Side-chain edits in a minibinder against an Actinomyces GNAT family toxin

The target is the GNAT family toxin component of a putative toxin-antitoxin system from Actinomyces.

Target sequence: MTTPPSGEPPEQLSVRPLRADDDASSFSCGYATLDTWLHKHAWNSQRRRTAATQVLLADTAEPAGHSPILGYYSLASTSITTDELPRRLSRGQIAVLPAILLARLAVDQRLHGRGVGGALLSHAVRTADHAGRVVAARLLVVDAIDDQAASFYQHHGFIPLSRGHSRRRLAAVISHLI

Starting minibinder, 72 residues: MSEEERKQFEKFFKNVYKQAKKLKKKGLISEETLKKMKEKMEEVLKTGDEEEFAELAEELILFFILLMMSLQ

Predicted complex (target, then binder):
């Protein structure tokens, strides 16, 4: 039996909701704000229903709370104005649309360069699709932390909302991403 | 808030309530939750306040995100 080479994801990764006893202490994705949010705020946000966080873990035989978190994403909600939307995303009807927000997506530096970010995004999109079908929310919005993140989202089919508030906000019709 | 915007929020709330009723019938949310949801919608609709409409819509979306996650 061989261990995966350094820089490759473990063969057995899974995604599940954050639990109170999950160990975030070693998580480091290269962005202090994303590390700090997971360390200090994610569980409280889960309990208070202000954000919904899913965590990426290696499947091991260890008891809950002993597997380190290797990635996470957080879904939330937001409102977006149609004047922020390019025409291909607009329904052309109302000024304000409720939307699902991918507020945060981060992968531990141990797993960078291995396609884990794209896999985690795919999981986030499927989760958003399931919820969006129930509430008829058709848009998924992201706020990219920098230009590299913005390029990552554009590669995955998100369209920049360059008019309006932020050059780093992007959106997609959820069904077009699956 | 424009009349069109108000009507779109009302349509959104009506759809959410319809979906919540289906989930209650399946045993996935309680009658108490459904009653509180309707009461909050009625309260917010009386205000005519765009910020309160948007806040309720965001709260409802997140409620269903968390519910769907719990069913995984």
């Amino acid at each position: 039996m061989t261990t995966p080479p350094s820089g490759e994801p473990p063969e057995q990764l899974s995604v599940r909701p954050l639990r109170a006893d999950d160990d975030a202490s070693s998580f480091s994705c290269g962005y202090a704000t994303l590390d700090t949010w997971l360390h200090k705020h994610a569980w409280n946000s889960q309990r208070r229903r202000t954000a919904a966080t899913q965590v990426l873990l290696a499947d091991t035989a260890e008891p809950a709370g002993h597997s380190p978190i290797l990635g996470y994403y957080s879904l939330a909600s937001t409102s977006i104005t149609t004047d922020e939307l390019p025409r291909r995303l607009s329904r052309g009807q109302i000024a304000v649309l409720p939307a699902i927000l991918l507020a945060r997506l981060a992968v531990d530096q141990r797993l960078h360069g291995r396609g884990v970010g794209g896999a985690l995004l795919s999981h986030a999109v499927r989760t958003a699709d399931h919820a969006g079908r129930v509430v008829a929310a058709r848009l998924l919005v992201v706020d990219a932390i920098d230009d590299q993140a913005a390029s990552f989202y554009q590669h995955h089919g998100f369209i920049p909302l360059s008019r309006g508030h932020s050059r780093r906000r992007l959106a997609a019709v959820i069904s077009h991403l699956i | 808030m424009s009349e069109e915007e108000r009507k779109q929020f009302e349509k959104f709330f009506k759809n959410v309530y319809k979906q919540a009723k289906k989930l209650k019938k399946k045993g996935l949310i309680s009658e108490e939750t459904l009653k509180k949801m309707k009461e909050k919608m009625e309260e917010v609709l009386k205000t005519g306040d765009e910020e309160e409409f948007a806040e309720l819509a965001e709260e409802l979306i997140l409620f269903f995100i968390l519910l769907m996650m719990s069913l995984q």

All structures and binding outcomes here are computed by a model, and none is measured.

The first variant carries N15Y, Q19A and E52D, and its predicted affinity is diminished versus the baseline, meaning the best design so far, here the starting one. On binder helix 1, Q19 originally rests against target V134, and N15 grazes the same region. Neither replacement holds a steady contact, binder position 52 has none before or after, and the binder docks differently. Shortening Q19 may remove useful support, but the edits cannot be separated.

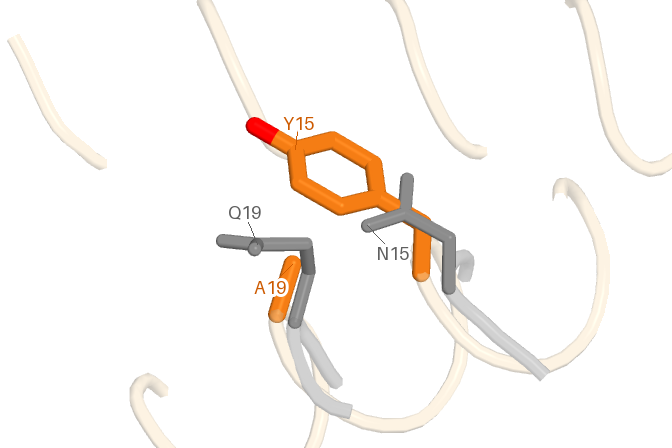
N15Y and Q19A, with the old binder laid onto the new pose, old side chains gray and new ones orange; target residues, otherwise blue, are too distant to draw. In every panel, a dashed line is a polar contact in that particular model; the description keeps to bonds found in a majority of the models.

With Q8E and F9E applied, predicted binding is greatly reduced. Binder Q8 and F9 lie against target I94 and V96, two nonpolar side chains that offer a carboxylate nothing in return for shedding its water. The variant adopts another pose, where E8 has no stable partner and E9 forms a salt bridge with target R88. That pairing apparently cannot replace the original fit.

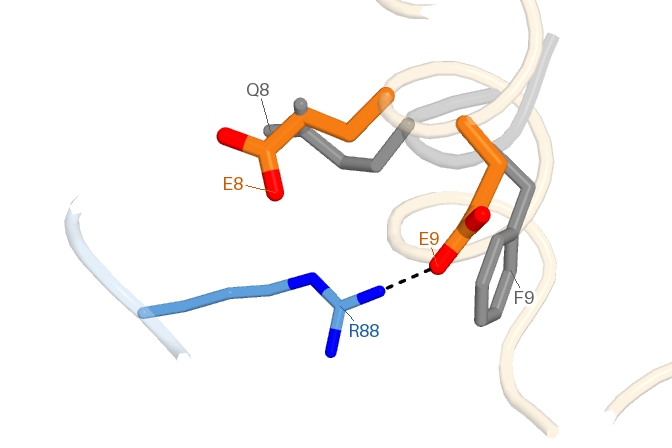
Q8E and F9E with target R88, the old binder laid onto the new pose.

Carrying A57M and M69W, the binder is expected to bind far worse than the baseline. On binder helix 3, A57 meets target P98, while M69 lies among target P17, A52 and Q54. Both edits add bulk, so crowding is plausible, but the variant cannot be placed reliably enough to confirm it.

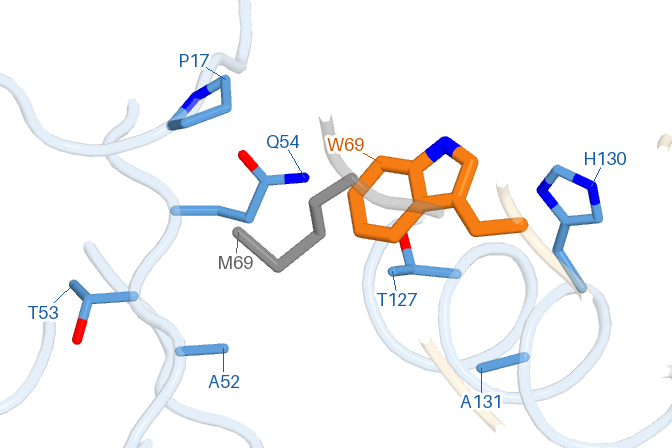
M69W laid onto the baseline pose, near target P17, A52, Q54 and T127.

Q8N and I65A are predicted to render the binder much less potent at binding. Binder Q8 contacts target I94, and I65 reaches a hydrophobic patch formed by target L75, I100 and A131. No dependable pose emerges for the variant. Alanine probably leaves that patch underfilled, although the shorter side chain at position 8 may contribute.

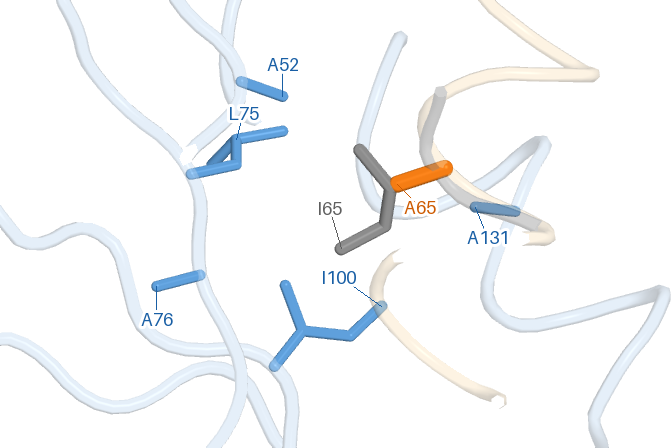
I65A laid onto the baseline pose, near target L75, I100 and A131.

The binder with F9W and M68Q falls far short of the baseline in modelled binding. Binder F9 normally covers target V96, and M68 lies along a target helix at H130, A131 and V134. Tryptophan needs more room, and glutamine brings a polar amide to a largely nonpolar surface. Either could hurt, and the variant's placement is too uncertain to say which.

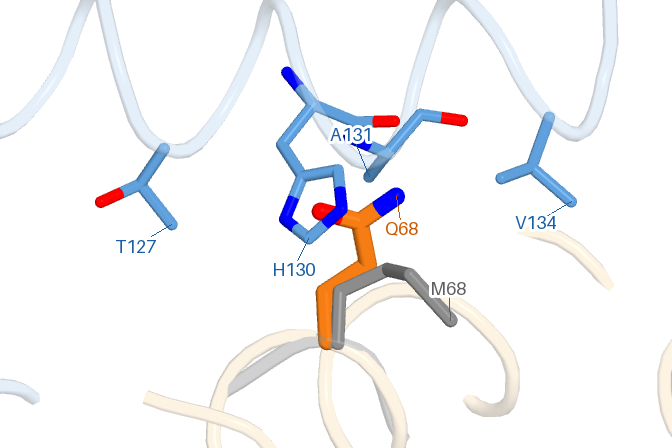
M68Q laid onto the baseline pose, beside target T127, H130, A131 and V134.

According to the prediction, E58I and F63Y make the binder worse at holding the target. Binder E58 lies along a target strand, hydrogen bonding through its own backbone to S77 and also bonding to both the backbone and side chain of S79. Isoleucine keeps the S77 bond but, lacking side-chain oxygens, loses those to S79. Binder position 63 only brushes target R49 with either ring, so the lost bonds are the likelier cause.

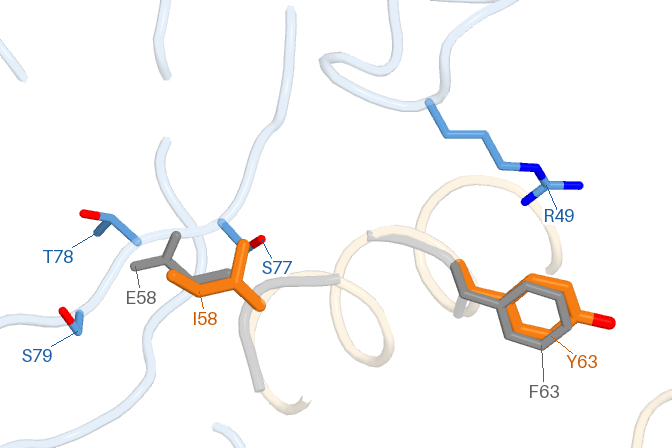
E58I and F63Y with target R49, S77, T78 and S79.

For E5I, Q19Y and E58D, computed affinity is lower than the baseline's. Binder Y19 still meets target V134, but I5 gives up the contact E5 has with target A95. D58 bonds to target S77 and no longer to S79, suggesting that the same charge on a shorter side chain is insufficient. Binder F9 and A57 also lose their respective contacts with target V96 and P98.

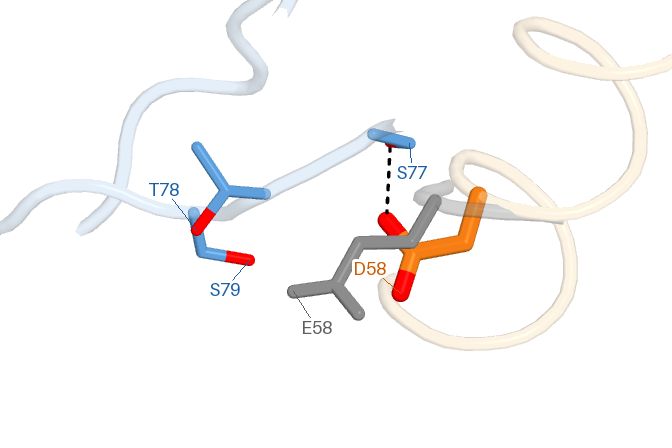
E58D beside target S77, T78 and S79.

With Q8L and E58Y applied, binding is expected to be reduced. Binder L8 only skims target I94, where Q8 makes a firmer contact. Y58 lies along the target strand and bonds to S77 and the S79 side chain, but misses the S79 backbone. Weakening at either site could explain the result.

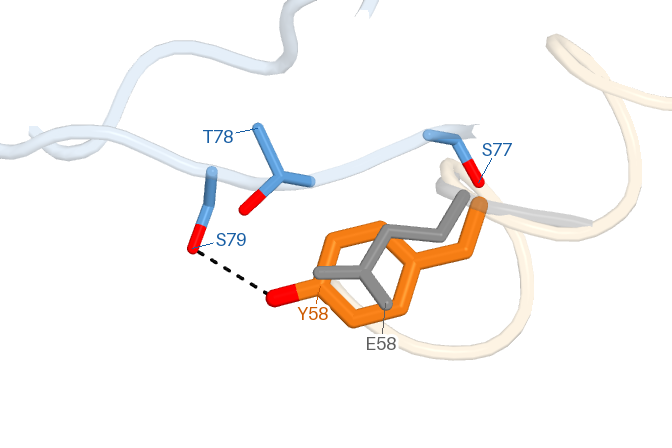
E58Y beside target S77, T78 and S79.

Carrying V16A and I61L, the binder is predicted to bind better than the baseline. Binder L61 keeps isoleucine's contacts with target S77, P98 and A99 and adds I100 and A137. Leucine branches farther from the backbone, which may suit this mostly nonpolar site. A16 has less contact with target V135 than valine does, but the room it frees could also help. Both edits enter the baseline.

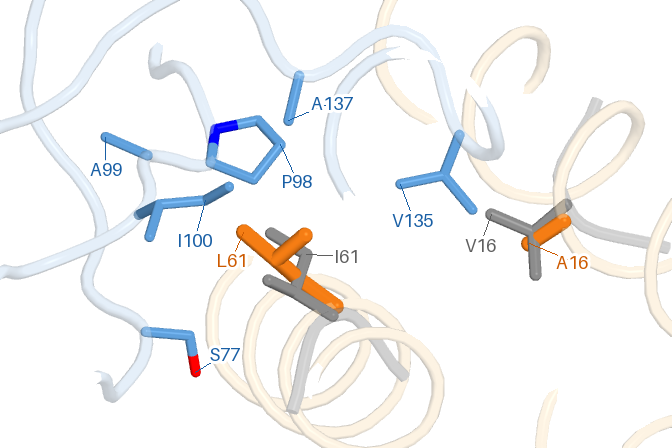
I61L and V16A among target S77, P98, A99, I100, V135 and A137.

E5Q and A54I render the binder more potent at binding in the model. Binder Q5 stays against target A95, adds contact with V96 and hydrogen bonds to its backbone. Unlike a carboxylate, an amide can donate hydrogen bonds as well as accept them. Binder I54 also settles against target V96, which alanine hardly reaches, so both edits may help enclose that residue. Both are carried forward.

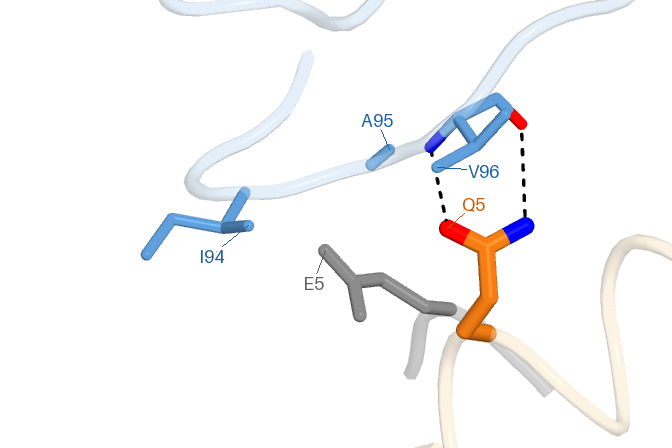
E5Q beside target I94, A95 and V96.

The binder with E58Y and F64A is predicted to underperform the baseline by a wide margin. This time Y58 retains the hydrogen bonds to target S77 and S79, including the S79 backbone. Binder F64 covers target V134 and V135, whereas A64 meets A131 and V134, and binder L61 loses target P98. Removing the ring is a likely cause, though tyrosine is never tested alone.

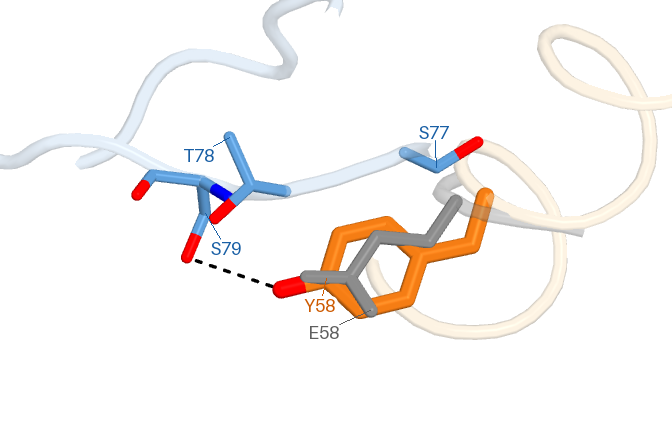
E58Y with target S77, T78 and S79.

According to the prediction, I65D and M69L make the binder far worse at holding the target. The variant has no trustworthy placement, but in the baseline pose aspartate would put a charge against target L75, I100 and A131. Burying an unpaired charge is usually costly. M69L, which alters the binder residue facing target A52 and Q54, is chemically milder.

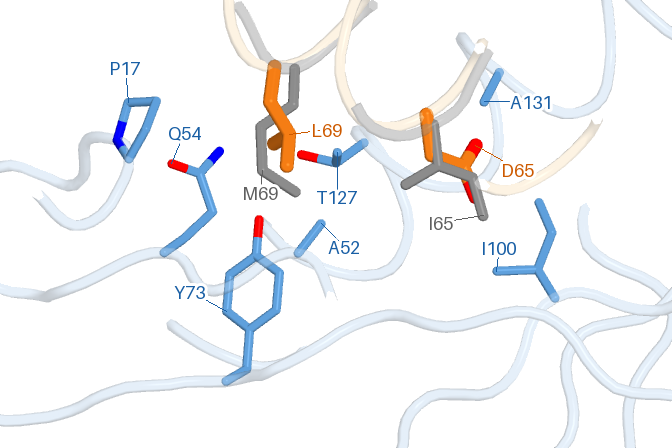
M69L and I65D laid onto the baseline pose, near target A52, Q54, I100 and A131.

For N15L, K22E and M69A, predicted affinity is improved over the baseline. Binder L15 trades asparagine's hydrogen bond to the target V134 backbone for nonpolar contact with V135, and binder Q19 now bonds to that backbone instead. Binder Q5 gains contact with target I94 and a bond to the A95 backbone. A69 only grazes target A52 and Q54, so the methionine appears dispensable here, while binder position 22 has no steady contact either way. All three edits join the baseline, with their individual shares unknown.

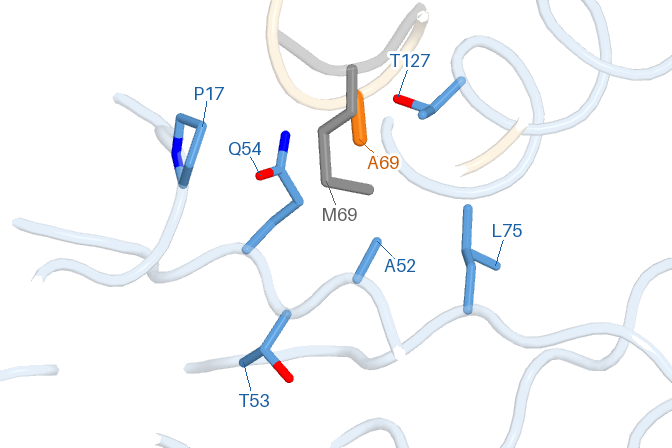
M69A near target P17, A52, Q54 and T127.

With L15H and L61A applied, modelled binding is sharply reduced. Binder L15 covers target V135, and L61 spans target S77, P98, A99, I100 and A137. Neither replacement keeps a stable contact. The pose shifts, and binder Q5 and Q8 come away from target I94, suggesting that one or both leucines help seat the wider interface.

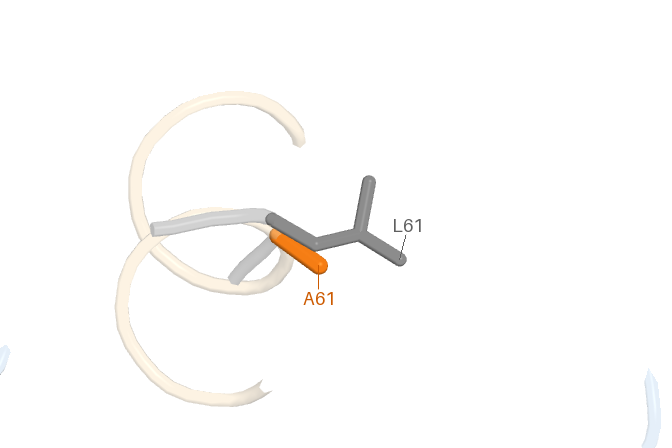
L61A with the old binder laid onto the new pose and no target residue near enough to draw.

Carrying Q5W, L15M and A16Q, the binder is expected to bind much worse than the baseline. Binder W5 merely brushes target I94, losing glutamine's bonds to the A95 and V96 backbone. M15 moves to target A136 while Q16 meets V135, and binder F9, F12 and I65 each lose a contact. The missing bonds and added bulk may both loosen the fit.

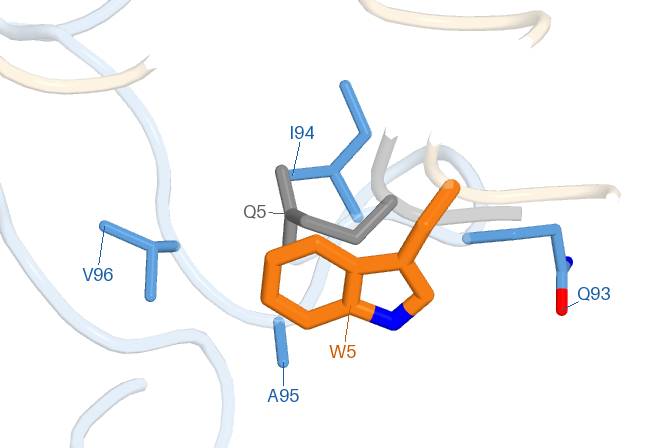
Q5W beside target Q93, I94, A95 and V96.

L15V, L61M and L62E are predicted to leave the binder far less potent at binding. The first two edits reshape the leucines facing target V135 and the site around P98, while the third puts a charge where binder L62 meets target T50 and A76. That charge may be poorly tolerated, but without a reliable pose the contacts cannot settle the cause.

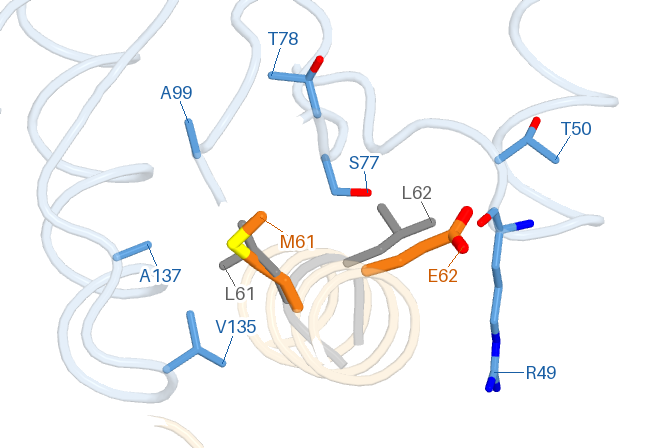
L61M and L62E near target R49, T50, S77, A99 and A137.

The binder with Q5Y, E58N and L66D trails far behind the baseline in computed binding. Binder Y5 touches target A95 without glutamine's hydrogen bonds, and N58 bonds to target S77 but loses S79. D66 only skims target R49 and A52, where leucine fits closely, and forms no salt bridge with the arginine. Losses at all three sites probably add up.

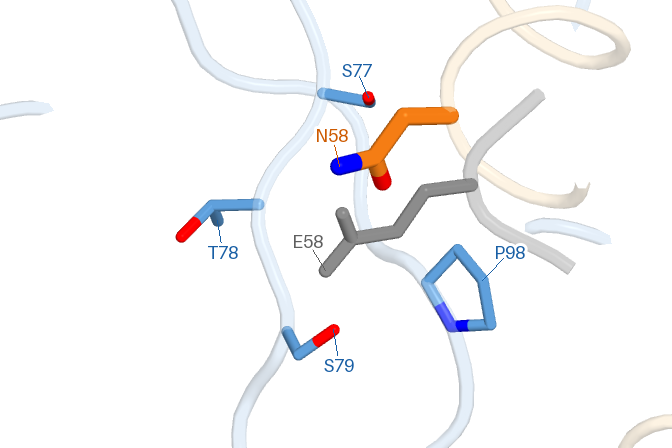
E58N beside target S77, T78, S79 and P98.

According to the prediction, L15W, Q19F and I65V make the binder much worse at holding the target. Tryptophan adds bulk near target V135, phenylalanine lacks the amide that lets binder Q19 bond to target V134, and valine offers less to the patch around target L75 and I100. Each is a possible cause, since the model cannot place this variant with confidence.

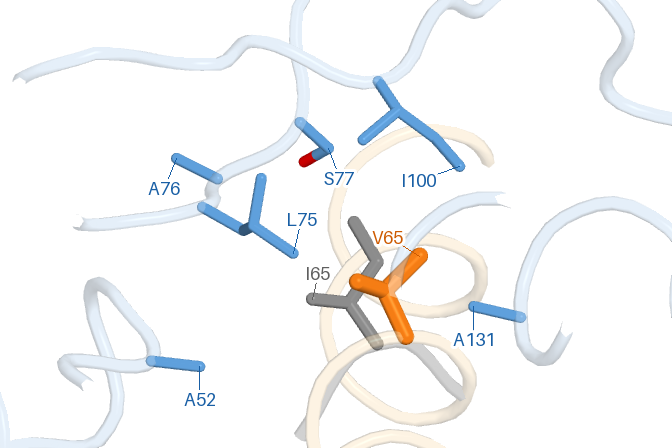
I65V laid onto the baseline pose, near target L75, A76, I100 and A131.

The best design overall carries E5Q, N15L, V16A, K22E, A54I, I61L and M69A. It is predicted to bind far better than the starting design, and its interface is modelled with confidence.

Final sequence: MSEEQRKQFEKFFKLAYKQAKELKKKGLISEETLKKMKEKMEEVLKTGDEEEFIELAEELLLFFILLMASLQ

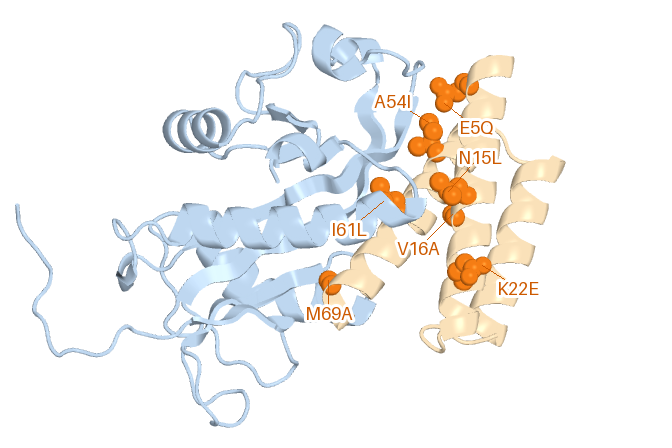
The final complex, with the target pale blue, the binder pale orange and side chains that differ from the start as orange spheres.

The predictions favor a closely fitted hydrophobic face on binder helix 3. At its center are leucine at 61, against target P98 to I100 and A137, and isoleucine at 65, against target L75, I100 and A131. Binder F64 and M68 cover the target helix around V134, supported from helix 1 by F12 and L15 at target V135, with a small residue at binder position 16. Binder F9 and I54 cover target V96, while L62 and L66 meet the target loop around T50. Alanine suffices at binder positions 57 and 69.

Around that face, the predictions favor polar side chains long enough to reach the target backbone: glutamine at binder position 5 for target A95 and V96, glutamine at 19 for target V134, and glutamate at 58 for target S79. They disfavor variants that shrink binder positions 61, 64 or 65, put acidic residues at 9, 62, 65 or 66, put aromatic rings at 5 or 19, or replace E58. Because every variant combines edits, each of these single-position preferences remains an inference.